Side-chain chemistry at the interface of a minibinder with a carboxymuconolactone decarboxylase-like protein

A surface that mixes hydrophobic side chains, charged groups and exposed backbone makes competing demands on a binder, which must cover the nonpolar parts without stranding polar groups that lose their water. The site considered here, formed by helices and loops of a carboxymuconolactone decarboxylase-like domain-containing protein from Streptomycetaceae, is such a surface. All structures and outcomes below are computed, and remain predictions that no measurement has verified.

The target sequence is: MDDAAPGALGSLADGLARSSRLPRLTPLPEQDWDARARGLLAGAPRDPGGRVPNIFSTLVRHPDLYAAFMPFGAQLLRGGLLPGRVRELLVLRTAHNTGAAYEWGRHLPLAEAEGLTADDVARIAQGPEDTGWTDLDRHLLRAADQLHSDARISAGTWNALASRYGEAELIEIAMLVGQYHMVAFFLNSAGVQLDPGFEPFEATAGVERTHTDD

The starting design, a minibinder of 74 residues, is: MRFLDKDSPLYQIFTAIADFLDWEKEEYANFRWIMKKYGGLDDEEVDEKFEEYLGKRIENLKKFIDEMLEEARK

Predicted structure:
Amino acid sequence: MDDAAPGALGSLADGLARSSRLPRLTPLPEQDWDARARGLLAGAPRDPGGRVPNIFSTLVRHPDLYAAFMPFGAQLLRGGLLPGRVRELLVLRTAHNTGAAYEWGRHLPLAEAEGLTADDVARIAQGPEDTGWTDLDRHLLRAADQLHSDARISAGTWNALASRYGEAELIEIAMLVGQYHMVAFFLNSAGVQLDPGFEPFEATAGVERTHTDD
Amino acid sequence: MRFLDKDSPLYQIFTAIADFLDWEKEEYANFRWIMKKYGGLDDEEVDEKFEEYLGKRIENLKKFIDEMLEEARK
């Protein structure tokens, strides 16, 4: 009955509190789409039933910025040099570090598609010092943390990554983490709510999630 | 032809097609997640149902393209 580890429960509760902030900018409802918004959203990815994810229907309130964002975001997600598993490791760690529950919840399906297990996801929330990480994965997670705290990968972490990755991949690591910070700033400040059918932070961030009975 | 005009019908058509192609992996991942978790589908069923879903998405994109081509003719 005694349960949940205080740090893990506290961290999850803090994430949920941040993710439940009242919205400041709401999704543009479909009945309010003008011709420009309808055109921009025509190609946007959708959830089953045709629903436009809240990030896109909110961002489109700035149509020029939306149009510029989509190809850049897609380049990092679709066509980058980093393996998809590595990409999702960095994105989920960035979502954890920024308290961006929307970003976390929306990337769980991509993470699963790239082979990250529920145990892997829980370990991402624990951080790079968990003993279950390979040396390479640990340095990737450290790089995400250092970019978050210092806006710069330390020399030691950089050298470790450079032993495995070329220049273009190293650029991509920094730019990917940077983009997901930029996205987190928007999502958190605007109070963008997680879409129906995606898991909240508490359900997925820790192996020992229950706080009352396990 | 005004290729630099972000509001032109032709620019909107090309942007929609590019975004659809660029973001399909995310759309599949979201579809798979929802259908397995809430729809009870296994992996083979998901792929079959995604082909049907994608067909409807393409149909809707085609309707959008037709509308924009009509606008471009004005």

The binder lays its first helix across the site, while its second helix meets the target from around R38 to R46. Each variant is made from, and compared with, the incumbent, meaning the best design so far. Substitutions always refer to the binder.

R32Y/R57L produces a large predicted loss. In the starting design, R32 on the first helix forms a salt bridge with target E112, and R57 on the second lies against target R46 and hydrogen-bonds to the backbone of target A44. Both substitutions remove a charged hydrogen-bond donor, but the variant cannot be placed reliably on the target, so their separate effects are unknown.

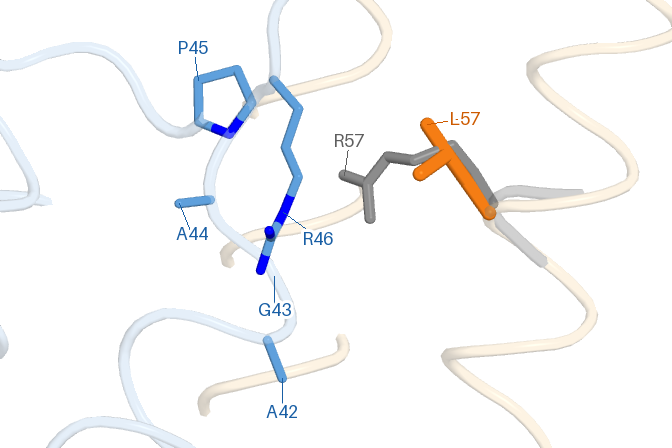
R57L, overlaid on the incumbent's pose beside target A44 and R46, with the old side chain gray, the new one orange and target residues blue. In every panel, a dashed line is a polar contact in that particular model; a bond that most other predictions lack is treated as absent in the text.

D22F/E26R leaves the modelled interface about level. F22 rests against target R78, giving up the aspartate's salt bridge to it and contact with target A74. R26 leaves target L77 and hydrogen-bonds to target H107 and the backbone of R106, at the price of approaching that arginine's like charge. Gains and losses plausibly cancel, and the starting design stays.

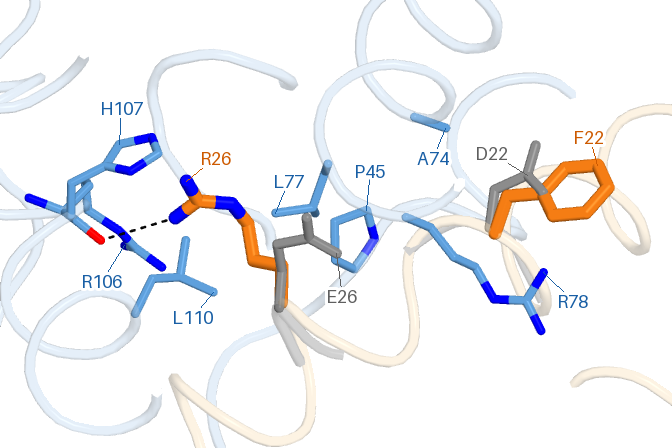
D22F and E26R with target A74, L77, R78, R106 and H107.

With A16K/K37H the modelled interface deteriorates sharply, and no dependable pose emerges. Binder A16 only grazes target G39, A42 and G43, where a long, charged lysine may lack room. Farther along the first helix, histidine replaces a lysine that formed a salt bridge with target E199. Either could be responsible.

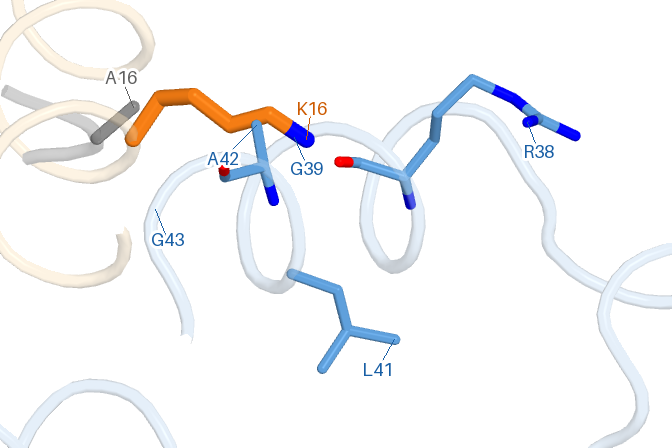
A16K, overlaid on the incumbent's pose near target G39, A42 and G43.

A16S/R57L also gives a large predicted loss and an uncertain placement. Serine adds only a hydroxyl at position 16, while leucine again cannot supply the side-chain hydrogen bond to the target's A44 backbone. Suspicion falls on R57L, which two heavy losses now share, although it is not tested alone.

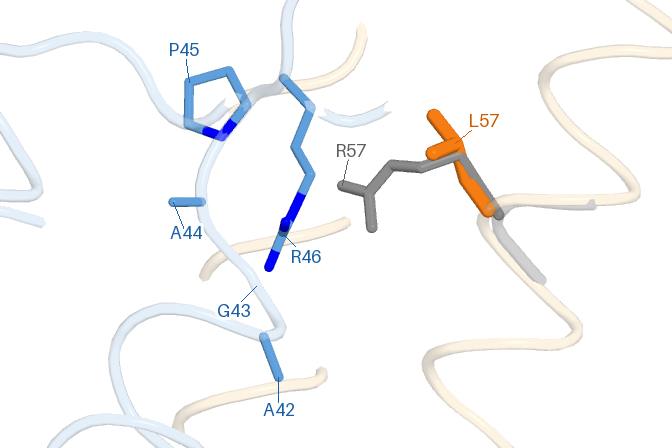
R57L beside the target segment from A42 to R46.

Q12L/W23Y yields a predicted gain. Near the start of the first helix, L12 settles against target R36 and G39, which glutamine only brushed. Y23 occupies the hydrophobic patch of target P45, M70, A74 and L77. It gives up tryptophan's contacts with target F56 and G73, but hydrogen-bonds to the backbone of A74 as well as M70. Either change may help, and both are carried into the new incumbent.

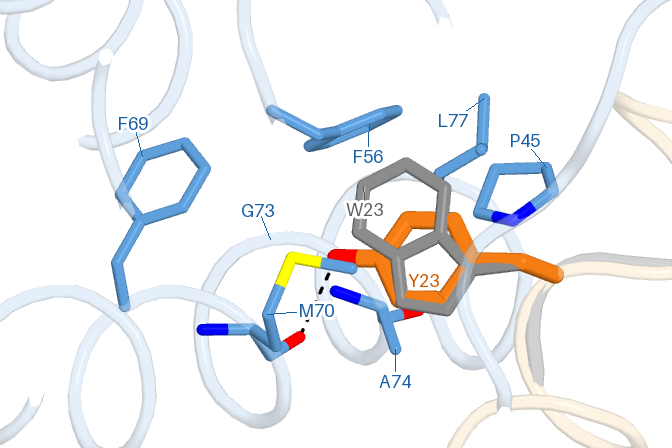
W23Y among target P45, F56, M70, A74 and L77.

The modelled interface deteriorates with Y23F/E27M. F23 covers the same patch but, lacking a hydroxyl, loses the backbone hydrogen bonds. M27 makes only glancing contact with target P45 and R46, where glutamate packed and hydrogen-bonded to the R46 backbone. Binder R57 also loses its backbone bonds. The result suggests that nonpolar surface alone is a poor substitute for this hydrogen bonding.

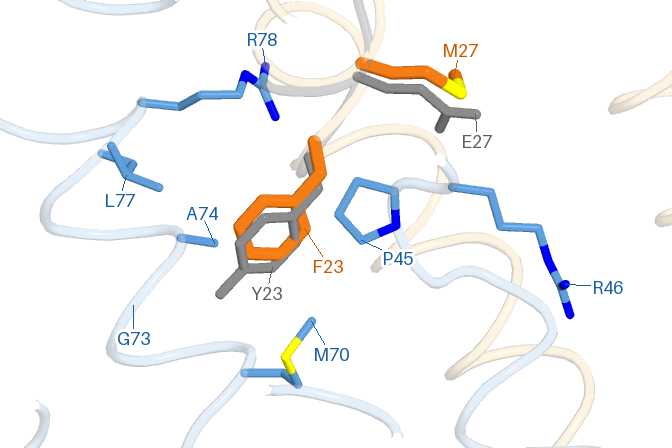
Y23F and E27M with target P45, R46, M70 and A74.

Y38N/Y53H brings a predicted gain and becomes the incumbent. On the second helix, H53 keeps tyrosine's hydrogen bond to the target's R46 backbone and now also packs against that residue. N38, on the first helix, largely withdraws from target G197. Elsewhere binder E67 gains a salt bridge with target R38, while binder K25 loses one with target E114. The smaller side chains may let the helices seat better, but neither can be credited separately.

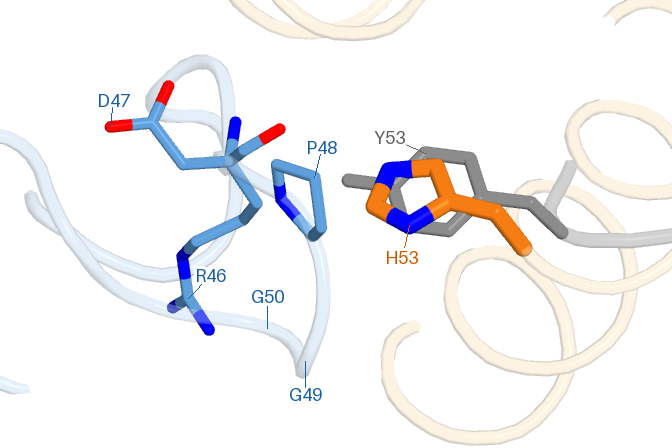
Y53H beside target R46, D47 and P48.

D7N/N30S makes no appreciable difference to the prediction and is not kept. In the binder's N-terminal loop, N7 trades a salt bridge with target R36 for a hydrogen bond. S30, in the first helix, retains contact with target F198 and adds a hydrogen bond to target R106. The changes may offset each other, or both may matter little.

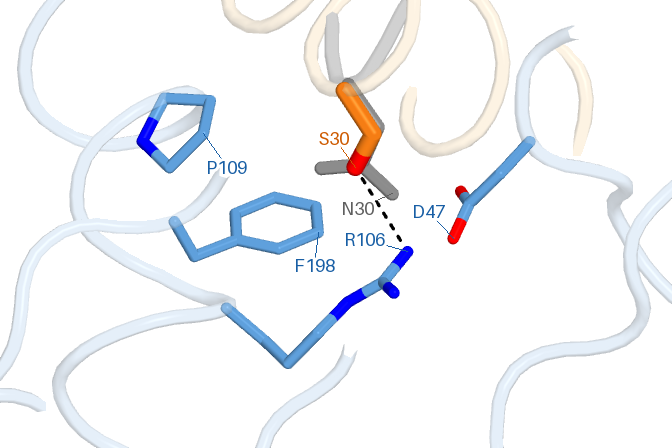
N30S near target R106 and F198.

For L12Q/F20Y the outcome is again neutral, and the incumbent stands. The restored Q12 only skims target G39, against which leucine packed. Y20 keeps its hydrogen bond to target G43, which joins backbone to backbone and needs no particular side chain. Leucine at 12 therefore appears dispensable in this background.

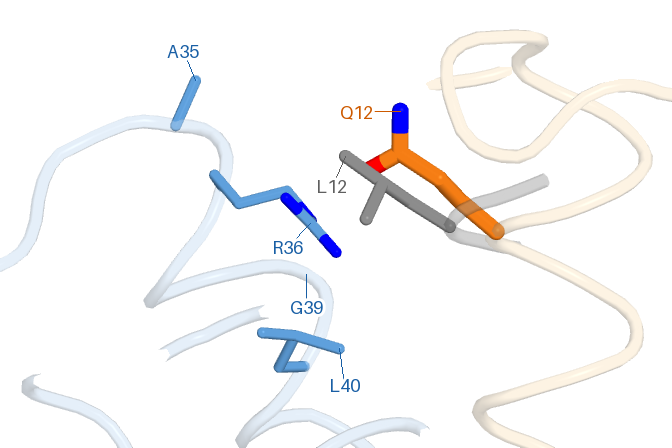
L12Q near target A35, R36 and G39.

A predicted loss follows E26N/E27D, which shortens two neighbouring side chains. N26 still touches target L110 but no longer L77. D27 keeps the hydrogen bond to the target's R46 backbone yet stops packing against that residue, and binder Y23 also loses target L77. Thinner coverage at the centre of the site is a possible cause.

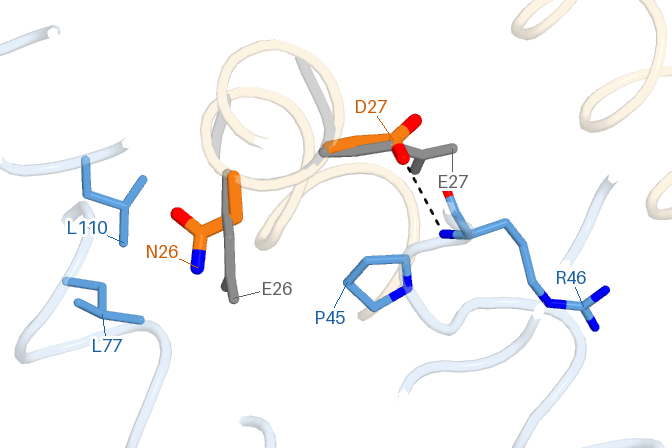
E26N and E27D with target P45, R46, L77 and L110.

K6H/E26S leaves the prediction essentially unchanged and is not adopted. H6, in the N-terminal loop, loses a backbone hydrogen bond to target R36. S26, like asparagine before it, touches target L110 and misses L77. Since a short residue is tolerated here, the preceding loss may owe more to E27D than to E26N.

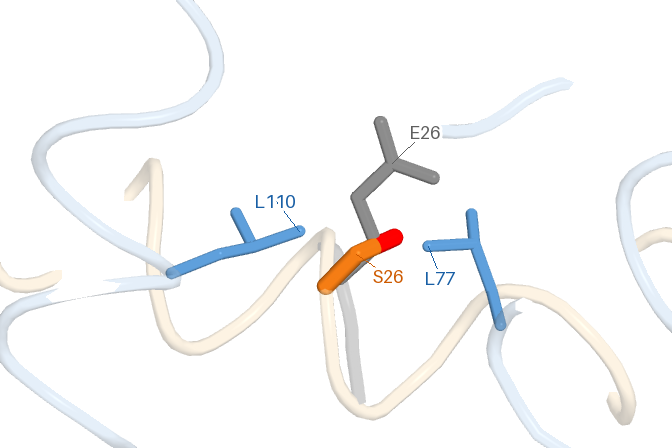
E26S with target L77 and L110.

Under F20H/Y23S the modelled interface deteriorates. H20 preserves the main-chain bond to target G43, but S23 reaches only target P45, abandoning M70, A74 and L77 along with the backbone hydrogen bonds. Uncovering this patch is the likelier explanation: serine has a hydroxyl, but no ring to fill the space or carry it far enough.

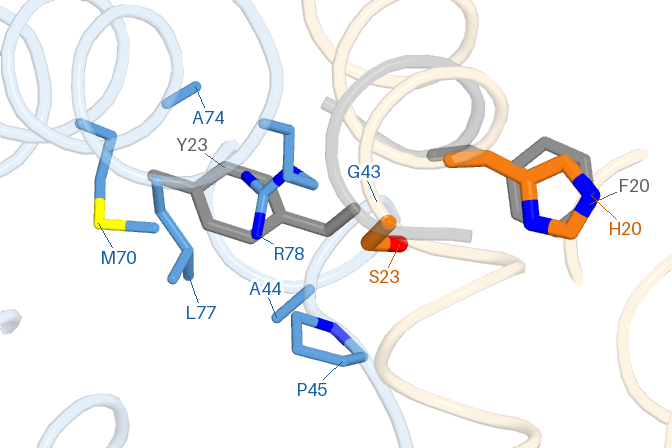
F20H and Y23S with target G43, P45, M70, A74 and L77.

Y23W/N30S is level with the incumbent, which is retained. W23 hydrogen-bonds to the target backbone at M70 but not A74, and spreads onto target F56, F69 and G73, while S30 again bonds to target R106. Both tyrosine and tryptophan thus seem to suit position 23, each combining a ring with a donor. With both reversions neutral in later backgrounds, the gain from Q12L/W23Y remains unassigned.

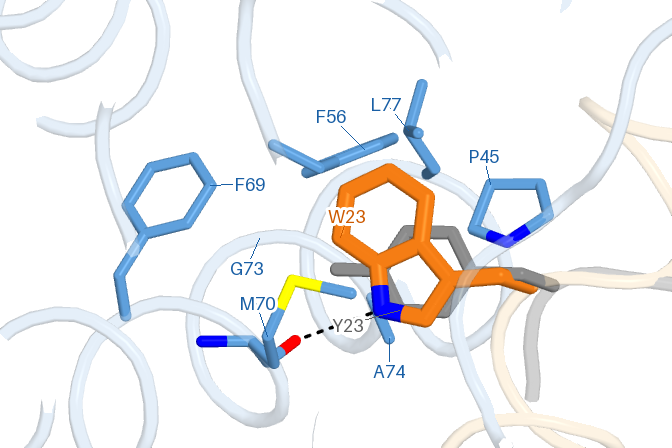
Y23W among target P45, F56, F69, M70 and L77.

H53Q/R57Y incurs a large predicted loss. Q53 hydrogen-bonds to the target backbone at R46, D47 and G49, and Y57 keeps the bond to target A42 but loses that to A44. Neither packs against target R46 any longer, and binder E27 loses its bond to that residue's backbone. Added hydrogen bonds apparently do not make up for a looser fit around R46. Every replacement of R57 so far accompanies a heavy loss, despite the like charge that arginine brings near the target's own.

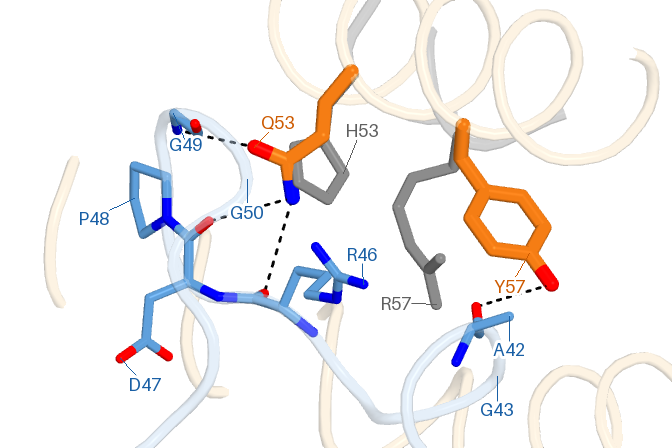
H53Q and R57Y along the target segment from A42 to G50.

The modelled interface improves with L12F/E26Y/N30S/K37H, and all four substitutions are carried forward. F12 extends from target G39 onto R36 and L40. Y26 keeps target L77 and L110, adds P45 and F56, and both packs against and hydrogen-bonds to target R106. S30 also bonds to R106, and H37 to target E112, which lysine scarcely reached. Binder E27 loses its backbone bond, so that bond is evidently not essential. Broader aromatic coverage is an attractive explanation, though no substitution is isolated. The tolerance of H37 here also points to A16K as the cause of the earlier loss with A16K/K37H.

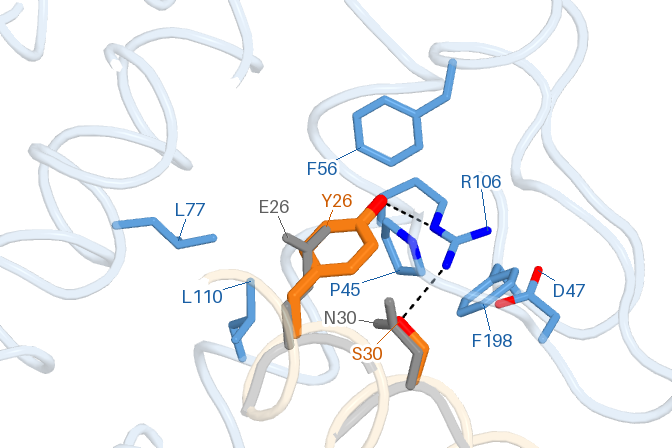
E26Y and N30S with target P45, F56, L77, R106, L110 and F198.

F20Q/Y23K causes a large predicted loss. Q20 makes no persistent contact with the target, losing even the main-chain bond to G43. K23 bonds to the G43 backbone and lies against target P45 and R78, leaving M70, A74 and L77. A flexible cation is probably a poor match for this hydrophobic patch, and removing the ring at 20 may also disturb the helix's seating.

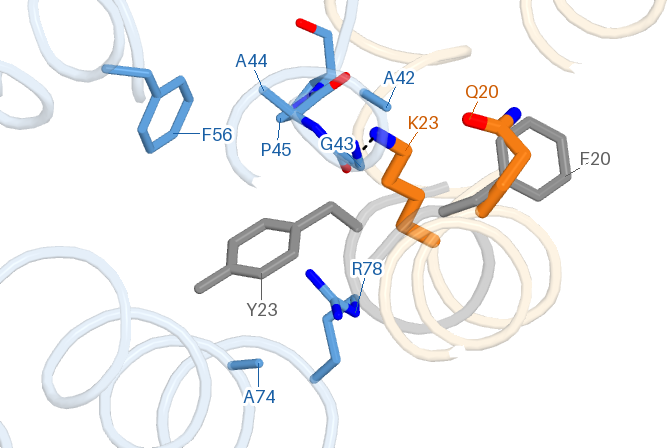
F20Q and Y23K with target G43, P45, A74 and R78.

With K6L/E27F/A29T/F64Y, the modelled interface deteriorates severely. L6 forfeits a salt bridge with target D64. F27 leaves target R46 for P53 and F56 while keeping P45, and binder Y26 loses P45 and F56, suggesting that the rings compete for space. T29 keeps its contacts with target P109 and L110, and Y64 on the second helix keeps target G39 and A42, so the contacts reveal little about these two.

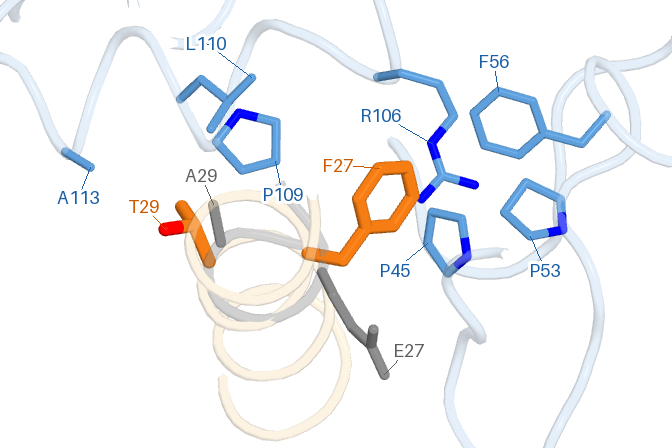
E27F and A29T with target P45, P53, F56, P109 and L110.

The best design overall is the incumbent formed by L12F/E26Y/N30S/K37H. It differs from the start by Q12F/W23Y/E26Y/N30S/K37H/Y38N/Y53H, a large predicted gain, and its interface is modelled with confidence.

Its sequence is: MRFLDKDSPLYFIFTAIADFLDYEKYEYASFRWIMKHNGGLDDEEVDEKFEEHLGKRIENLKKFIDEMLEEARK

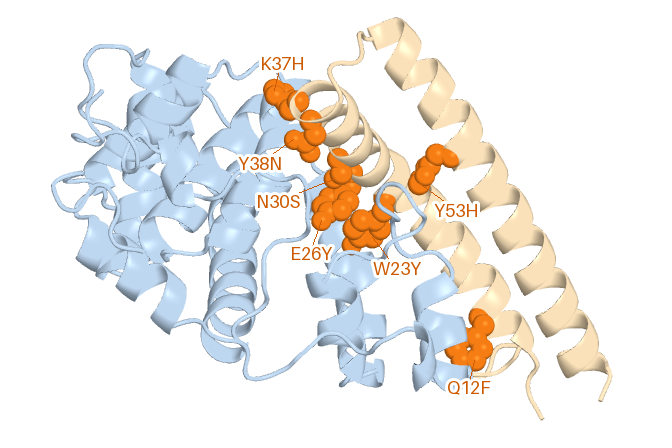
The final complex, with the target pale blue, the binder pale orange and the side chains that differ from the start as orange spheres.

The predictions favor a binder that covers the target's central hydrophobic patch with aromatic rings able to donate hydrogen bonds. Position 23 suits tyrosine or tryptophan against target P45, M70, A74 and L77. Position 26 accepts several residues, but in the best design tyrosine links that patch to target R106, supported by S30. Binder F12 covers target G39 and L40, and a ring at 20 accompanies the main-chain bond to target G43. Around target R46, the favored binder arrangement is E27, H53 and R57, which together supply packing and backbone hydrogen bonds. Binder R32 and H37 meet target E112, while W33 and I34, which are never varied, cover target F198 and its neighbours.

The predictions argue against replacing binder R57 or E27, placing a small or charged residue at 23, or departing from alanine at 16, particularly for lysine. Because substitutions are always tested together, these preferences are inferences, best supported at 23, 27 and 57, where different variants agree.